# Side-chain swaps in a minibinder against a Uma2 family endonuclease

Target, a Uma2 family endonuclease from the Terrabacteria group (possibly a single domain): MEYRGSGNDRHPFDQATAGGSVVSSWPGARSMARGKLVLTYQDYLQMPDDRNRREILGGDLYVTPAPSPLHQRVLANLAEVLNQWVRARAIGKVFPSPIDVILSQVDVVQPDLAYVSADRLQIVTGTGIQGAPDLVIEVLSPSTARLDRGHKMETYARFGVQEYWLIDPDDRVAEQHVLENQVFRLAARATGNQSLTCALLAGLIVDLSTVWE

Starting binder, 64 residues: MDIKDLTSDEVVKLVDEAMENGDGLSLDEIEELLVRVEDIEDPKARKQAVAYLKHLYNQKLEAQ

The two are predicted to dock like this:
Amino acid sequence: MEYRGSGNDRHPFDQATAGGSVVSSWPGARSMARGKLVLTYQDYLQMPDDRNRREILGGDLYVTPAPSPLHQRVLANLAEVLNQWVRARAIGKVFPSPIDVILSQVDVVQPDLAYVSADRLQIVTGTGIQGAPDLVIEVLSPSTARLDRGHKMETYARFGVQEYWLIDPDDRVAEQHVLENQVFRLAARATGNQSLTCALLAGLIVDLSTVWE
Amino acid sequence: MDIKDLTSDEVVKLVDEAMENGDGLSLDEIEELLVRVEDIEDPKARKQAVAYLKHLYNQKLEAQ
């Protein structure tokens, strides 16, 4: 029960050396380049409550500024369409940001929009969504697009998000990605006034001309 | 400053100051504080200190 004096002092060989982490007397170990420290959900809970969005992906913290009014208007229009359709059929719930989605102790995200099917609503708790939503939608901004198309897409796929939409308000492009063999495949791309359908929600038609305004 | 000689109360104060302005701490000093925060008795204060110091460490590491 003794304090060992490091953030990572629970190493396997500590059973004999009790006074702290085993001091590496080996010069090679001390000469190795410093690496980032792993941040967890517990660390996430301690972060400042400001206007920034904070996410943890694979133990790395990502900080993005508050969204623009255009981003929020597009999100609101999408949420309205999806929530109305889903509620009318009693097939689940739609959650706009800010909302915590805890995929693992080192993967904590805040998608712009999440849908959870009715038979999986037990993952929705008072503190957030404890697991992968069925559908995630990200509305792109210049500060987030690289992450949304890269590490976040890969993370969502790994945890089993079934459908992933990327909505670009600047270019007026919507992409539908569908999970296949733990990788997202682009299933449809719609632009301007075209419509987008949803693989998970058969019969849903999103008229994009109503989304961009 | 020798962080090893600080009391637990002094460690908490230094971490609080670092949360507002961490530019004065080196990577080595942050590592020493991460050792010392284990002595903080209040679990909430301890967890908060750990989270901030990890974040500050990573920020300074990336700035190099």

The target site comprises a loop from Arg34 to Leu39, helical Asp43 and Gln46, loop residues Met47, Pro48 and Gly59, and strand residues Asp60, Leu61 and Val63. All structures and binding outcomes here are computed, not measured. Each variant is built from and compared with the reference, the best design so far.

## 1. Position 58

What follows from swapping asparagine 58 to threonine in the binder's third helix?

Prediction: The swap is expected to hurt badly. Asn58 rests against target Lys36 and hydrogen-bonds to the backbone of Leu37, whereas the variant cannot be placed reliably. Shorter, branched threonine may be unable to reach that backbone.

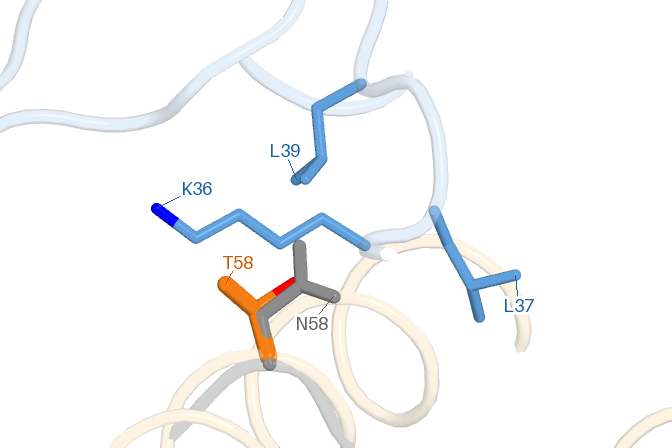
Asparagine 58 to threonine, overlaid on the reference pose near target Lys36, Leu37 and Leu39, with the old side chain gray, the new orange and target residues blue. Dashes in these pictures mark polar contacts in a single prediction; the description keeps to bonds found in a majority of the models.

## 2. Position 52

How does tyrosine 52 to phenylalanine, in helix 3, fare?

Prediction: It is predicted to be tolerated. Tyr52 hydrogen-bonds to the backbone of target Gln46 and touches Pro48. Phe52, lacking the hydroxyl, keeps no stable contact as the binder repositions, so that bond seems dispensable. The reference retains tyrosine.

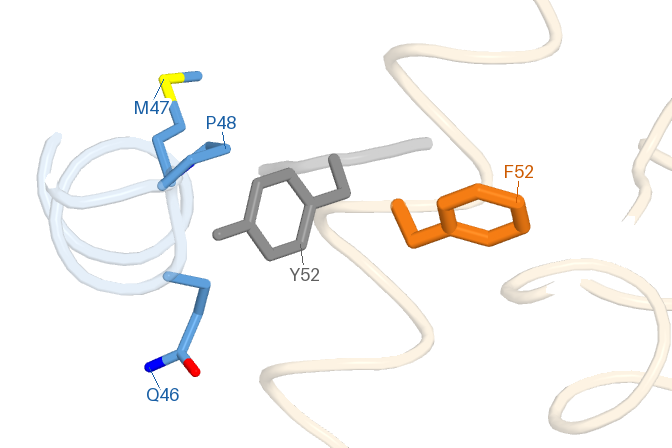
Tyrosine 52 to phenylalanine beside target Gln46, Met47 and Pro48.

## 3. Position 35

What does valine 35 to glutamate do in helix 2?

Prediction: This swap is expected to help greatly, and the variant becomes the reference. Val35 has no lasting target contact, while Glu35 grazes target Trp26 and Arg30. The binder shifts, bringing its Met19 against target Pro48. A negative charge near Arg30 may favor this placement, though no salt bridge appears.

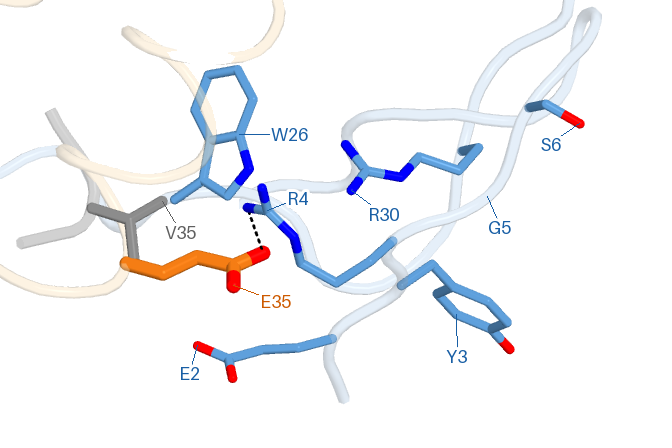
Valine 35 to glutamate near target Trp26, Arg30 and residues Glu2 to Ser6.

## 4. Positions 34, 47 and 54

What happens with leucine 34 to glutamine in helix 2, plus lysine 47 to leucine and lysine 54 to phenylalanine in helix 3?

Prediction: The combination is predicted to be severely damaging, leaving no dependable binding mode. In the reference, Leu34 touches target Trp26 and Lys47 touches Gln46. Lys54 lies along target Leu37 and Leu39, hydrogen-bonds to the Val38 backbone and forms a salt bridge with Asp43. Phenylalanine can supply neither polar interaction, but no swap can be blamed alone.

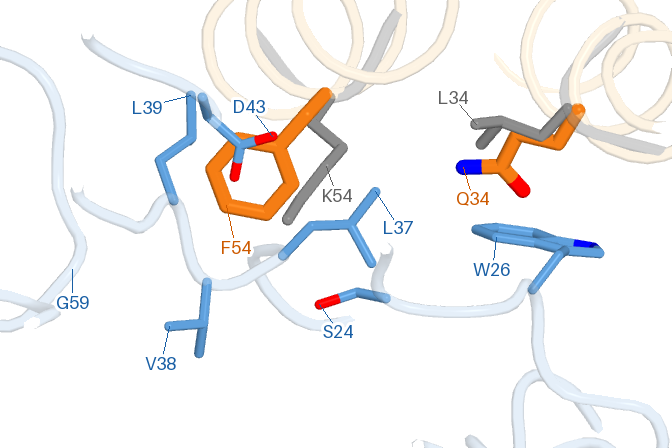
Lysine 54 to phenylalanine and leucine 34 to glutamine, overlaid on the reference pose near target Trp26, Leu37, Val38, Leu39 and Asp43.

## 5. Positions 35, 48 and 52

What about glutamate 35 to valine, with glutamine 48 to lysine and tyrosine 52 to methionine in helix 3?

Prediction: Together they are expected to hurt considerably. Val35 brushes target Trp26 but not Arg30, and Lys48 grazes Gln46 as glutamine does. Met52 keeps tyrosine's contact with target Pro48 but loses Met47. The binder moves, its Met19 leaving Pro48 and its Glu31 leaving Trp26. Undoing variant 3 plausibly contributes.

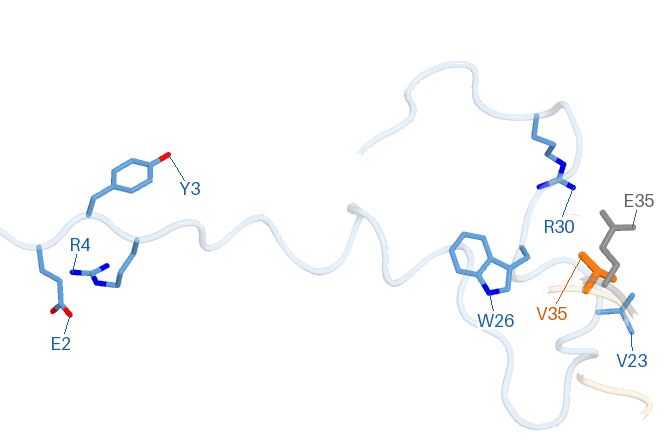
Glutamate 35 to valine near target Val23, Trp26 and Arg30.

## 6. Position 20

Does glutamate 20 to asparagine, in helix 1, matter?

Prediction: The change is predicted to be tolerated, and the reference stands. Neither side chain holds a target contact. Binder Glu31 slips off target Trp26, apparently at little cost.

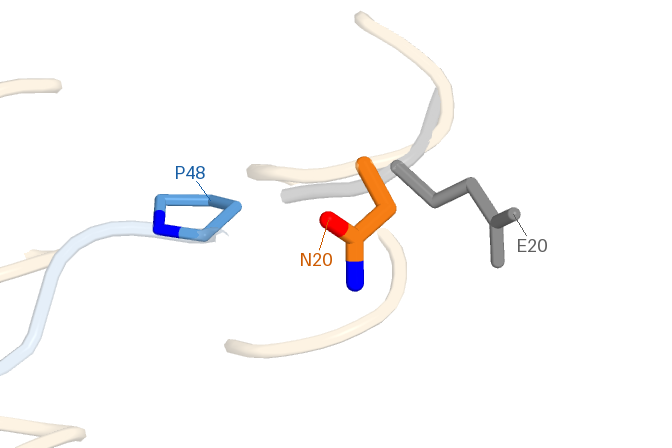
Glutamate 20 to asparagine, with target Pro48.

## 7. Position 47

How does lysine 47 to leucine fare by itself in helix 3?

Prediction: Alone, it is predicted to be highly damaging. Leucine still touches target Gln46, but the binder shifts: its Met19 and Tyr52 leave target Pro48, and its Leu34 leaves Trp26. The local contact does not explain this movement.

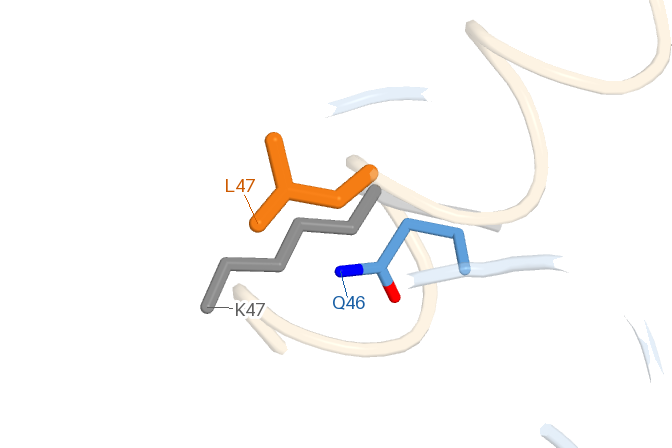
Lysine 47 to leucine beside target Gln46, with the earlier binder overlaid on the new pose.

## 8. Position 57

What results from tyrosine 57 to serine in helix 3?

Prediction: Serine is expected to hurt substantially. Tyr57 sits against target Leu37, which little Ser57 hardly reaches. Binder Leu27 also loses target Arg34, and binder Leu61 loses Lys36. The ring probably covers the hydrophobic leucine and steadies neighboring contacts.

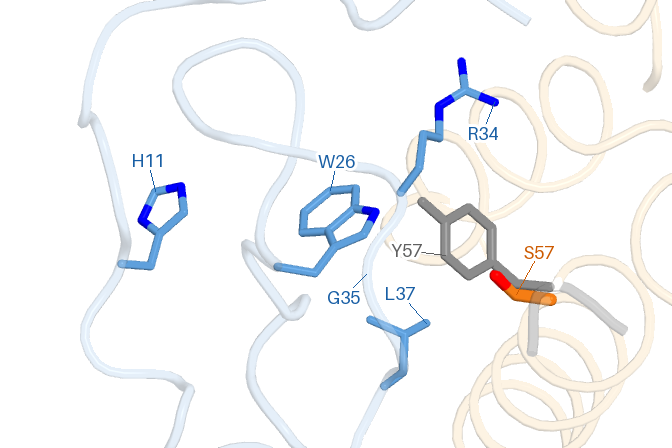
Tyrosine 57 to serine near target Trp26, Arg34, Gly35 and Leu37.

## 9. Position 35

What is the effect of glutamate 35 to isoleucine in helix 2?

Prediction: A strongly damaging effect is predicted. Ile35 sits more firmly against target Trp26, but the light contact with Arg30 goes, and binder Met19 leaves target Pro48. Since valine also trails glutamate, charge or helix preference may matter more here than hydrophobic packing.

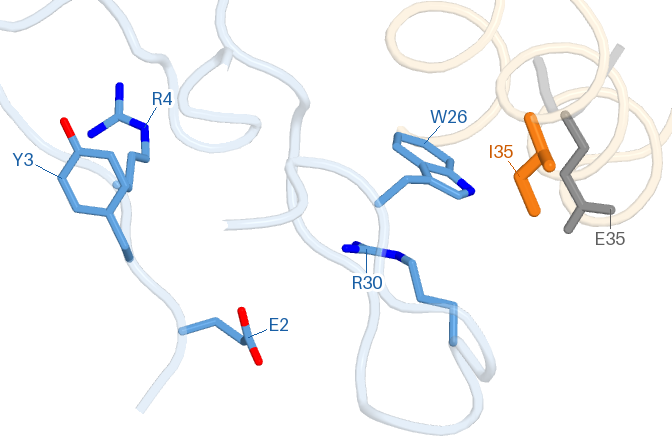
Glutamate 35 to isoleucine near target Trp26 and Arg30.

## 10. Position 27

How does the binder respond to leucine 27 to aspartate in helix 2?

Prediction: Aspartate is expected to hurt a great deal. Leu27 lies against target Arg34. Asp27 fails to engage it despite the opposite charge, and binder Asp28 and Glu31 lose their salt bridges to it. Leucine may hold the arginine in place for those partners.

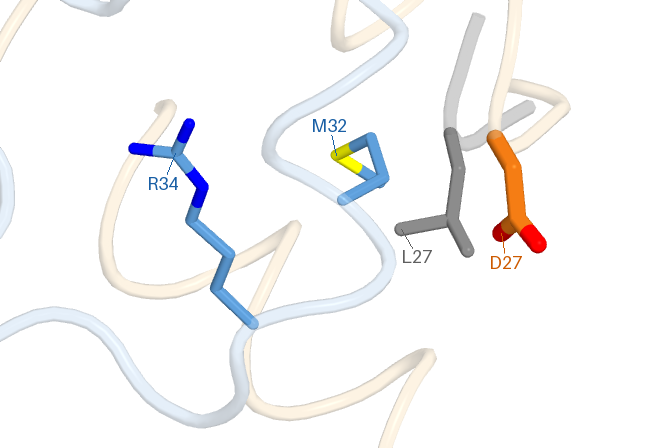
Leucine 27 to aspartate beside target Met32 and Arg34.

## 11. Position 32

What comes of glutamate 32 to tyrosine in helix 2?

Prediction: This is predicted to be very damaging. Neither residue has a stable target contact, yet the binder shifts, pulling its Met19 off target Pro48 and its Leu34 off Trp26. The cause appears indirect and is unclear from the contacts.

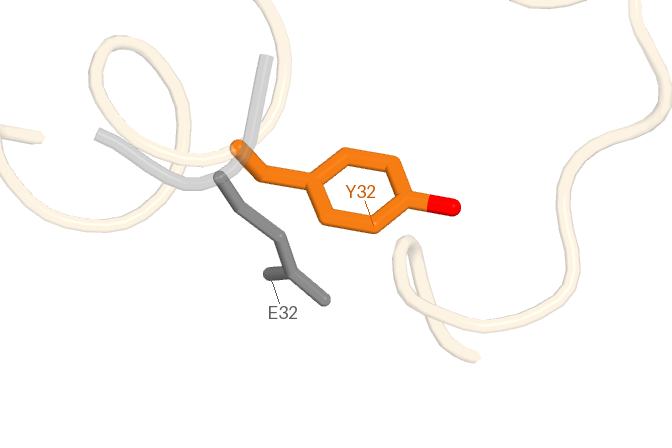
Glutamate 32 to tyrosine, with the earlier binder overlaid on the new pose and no target residue close enough to draw.

## 12. Position 55

What does histidine 55 to tyrosine do in helix 3?

Prediction: Tyrosine is predicted to be advantageous and enters the reference. His55 touches target Leu61, while Tyr55 reaches both Leu61 and Val63. The larger ring probably covers more of this hydrophobic strand surface.

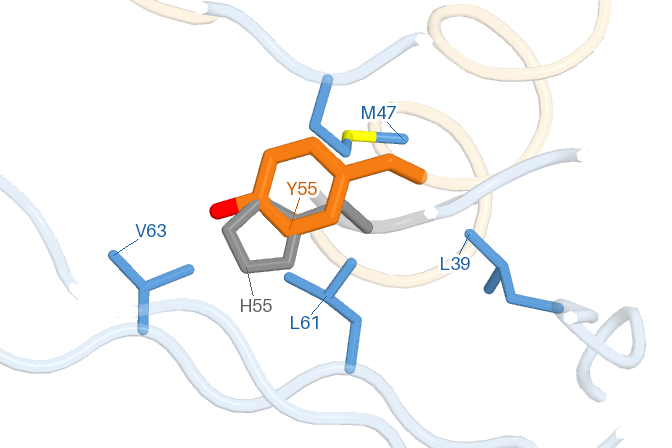
Histidine 55 to tyrosine near target Leu39, Met47, Leu61 and Val63.

## 13. Positions 48, 59 and 62

How do glutamine 48 to lysine, glutamine 59 to arginine and glutamate 62 to aspartate fare together in helix 3?

Prediction: The set is expected to help, and all three swaps are carried forward. Position 48 still grazes target Gln46, and position 59 still lacks a lasting contact. Asp62 keeps the salt bridge to target Lys36, but loses glutamate's packing there and sits near the like-charged Asp60. These contacts do not explain the gain or single out a swap.

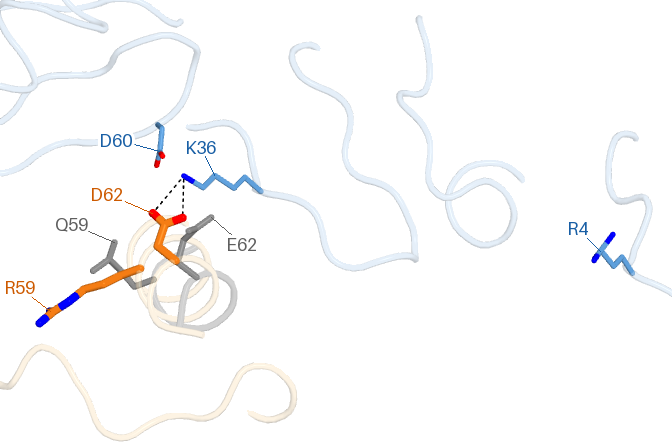
Glutamate 62 to aspartate and glutamine 59 to arginine near target Arg4, Lys36 and Asp60.

## 14. Position 58

What follows from asparagine 58 to phenylalanine in helix 3?

Prediction: The swap is predicted to be severely damaging. Asn58 hydrogen-bonds to target Asp60 and the Leu37 backbone, whereas Phe58 only packs, against target Leu37, Leu39, Asp60 and Leu61. The binder shifts, its Tyr55 gaining target Met47 and its Arg59 gaining target Leu61, but its Leu27, Asp28 and Glu31 all release Arg34. Given threonine's result too, the site seems to need asparagine's particular hydrogen-bond geometry.

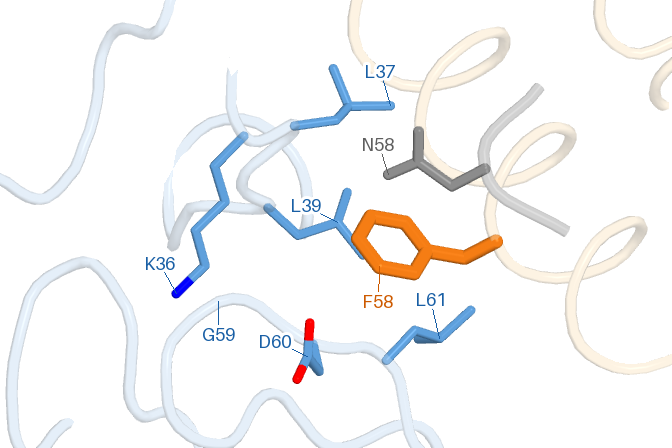
Asparagine 58 to phenylalanine among target Lys36, Leu37, Leu39, Asp60 and Leu61.

## 15. Position 13

Does lysine 13 to alanine, in helix 1, matter?

Prediction: Alanine is predicted to be tolerated, though it is not adopted. Neither residue engages the target, which probably explains the indifference.

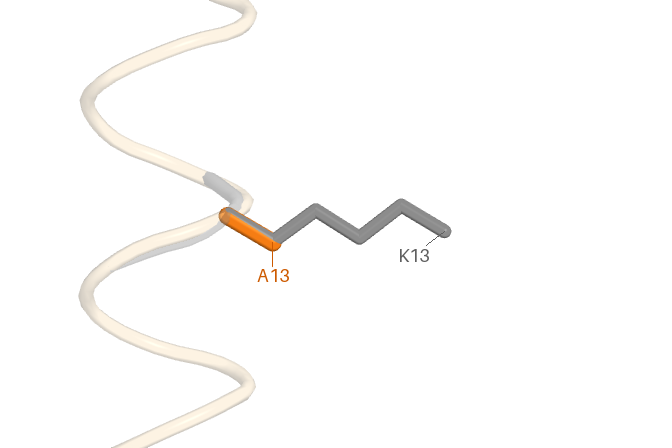
Lysine 13 to alanine, with the earlier binder overlaid on the new pose and no target residue close enough to draw.

## 16. Positions 51, 54 and 62

What about alanine 51 to valine, lysine 54 to histidine and aspartate 62 to glutamate, all in helix 3?

Prediction: These swaps are expected to hurt badly, and no credible complex emerges. Ala51 nestles against target Asp43 and Gln46, where valine might crowd. Shorter, mostly neutral histidine may miss the bonds Lys54 makes to target Asp43 and Val38. Glu62 pairs with target Lys36 in earlier references, making it a less likely culprit, but no swap is isolated.

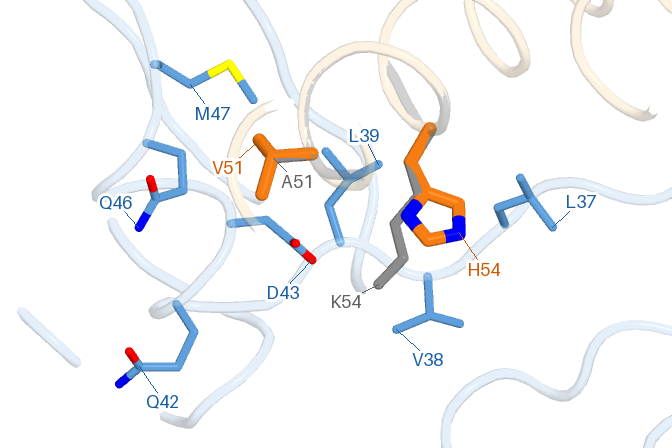
Lysine 54 to histidine and alanine 51 to valine, overlaid on the reference pose near target Val38, Leu39, Asp43 and Gln46.

## 17. Position 19

How does methionine 19 to leucine fare in helix 1?

Prediction: It is predicted to be tolerated, and methionine stays. Both side chains rest on target Pro48, suggesting that either hydrophobic shape serves.

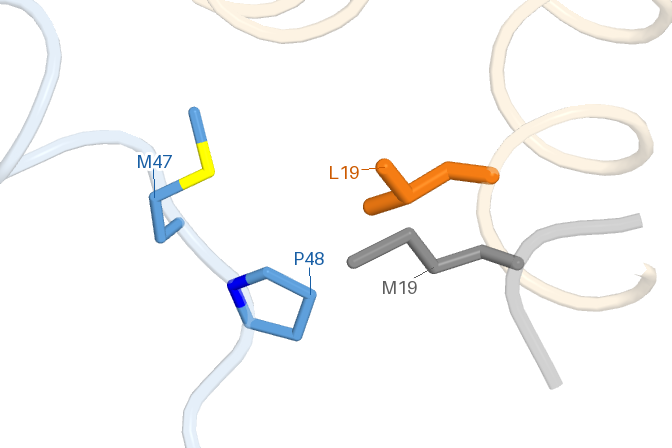
Methionine 19 to leucine beside target Met47 and Pro48.

## 18. Positions 47, 52 and 61

What results from lysine 47 to serine, tyrosine 52 to lysine and leucine 61 to glutamine in helix 3?

Prediction: The trio is predicted to be highly damaging, with no trustworthy placement on the target. In the reference, Lys47 skims target Gln46, Tyr52 covers Met47 and Pro48, and binder Leu61 lies along target Arg34, Gly35 and Lys36. Lost hydrophobic packing is a plausible cause, though the swaps cannot be separated.

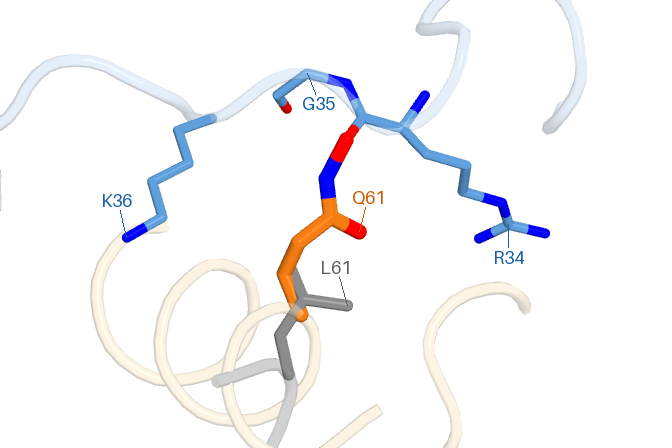
Leucine 61 to glutamine beside target Arg34, Gly35 and Lys36.

## What the target wants

The best design is variant 13, which carries Glu35, Lys48, Tyr55, Arg59 and Asp62. It is predicted to bind far better than the start, through a confidently modelled interface.

Final binder: MDIKDLTSDEVVKLVDEAMENGDGLSLDEIEELLERVEDIEDPKARKKAVAYLKYLYNRKLDAQ

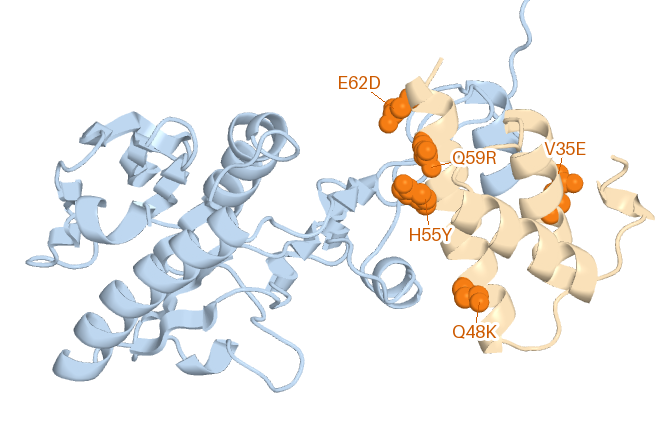
The final complex, with the target pale blue, the binder pale orange and side chains that differ from the start as orange spheres.

The predictions favor precise polar contacts along helix 3. Asn58 bonds to target Asp60 and the Leu37 backbone, and Lys54 to Asp43 and the Val38 backbone, although Lys54 is never changed alone. An acid at binder position 62 meets target Lys36.

Packing surrounds these bonds. Binder Tyr57 covers target Leu37, Tyr55 covers target Leu61 and Val63, and methionine or leucine at position 19 suits target Pro48. Small Ala51, aromatic Tyr52 and binder Leu61 complete the surface. On helix 2, the predictions favor Leu27 beside the acidic Asp28 and Glu31 to hold target Arg34, and glutamate at position 35.

They argue against threonine or phenylalanine at 58, serine at 57, aspartate at 27, valine or isoleucine at 35, leucine at 47 and tyrosine at 32. Extra local packing is not expected to help when it costs contacts elsewhere, particularly at target Arg34 and Pro48.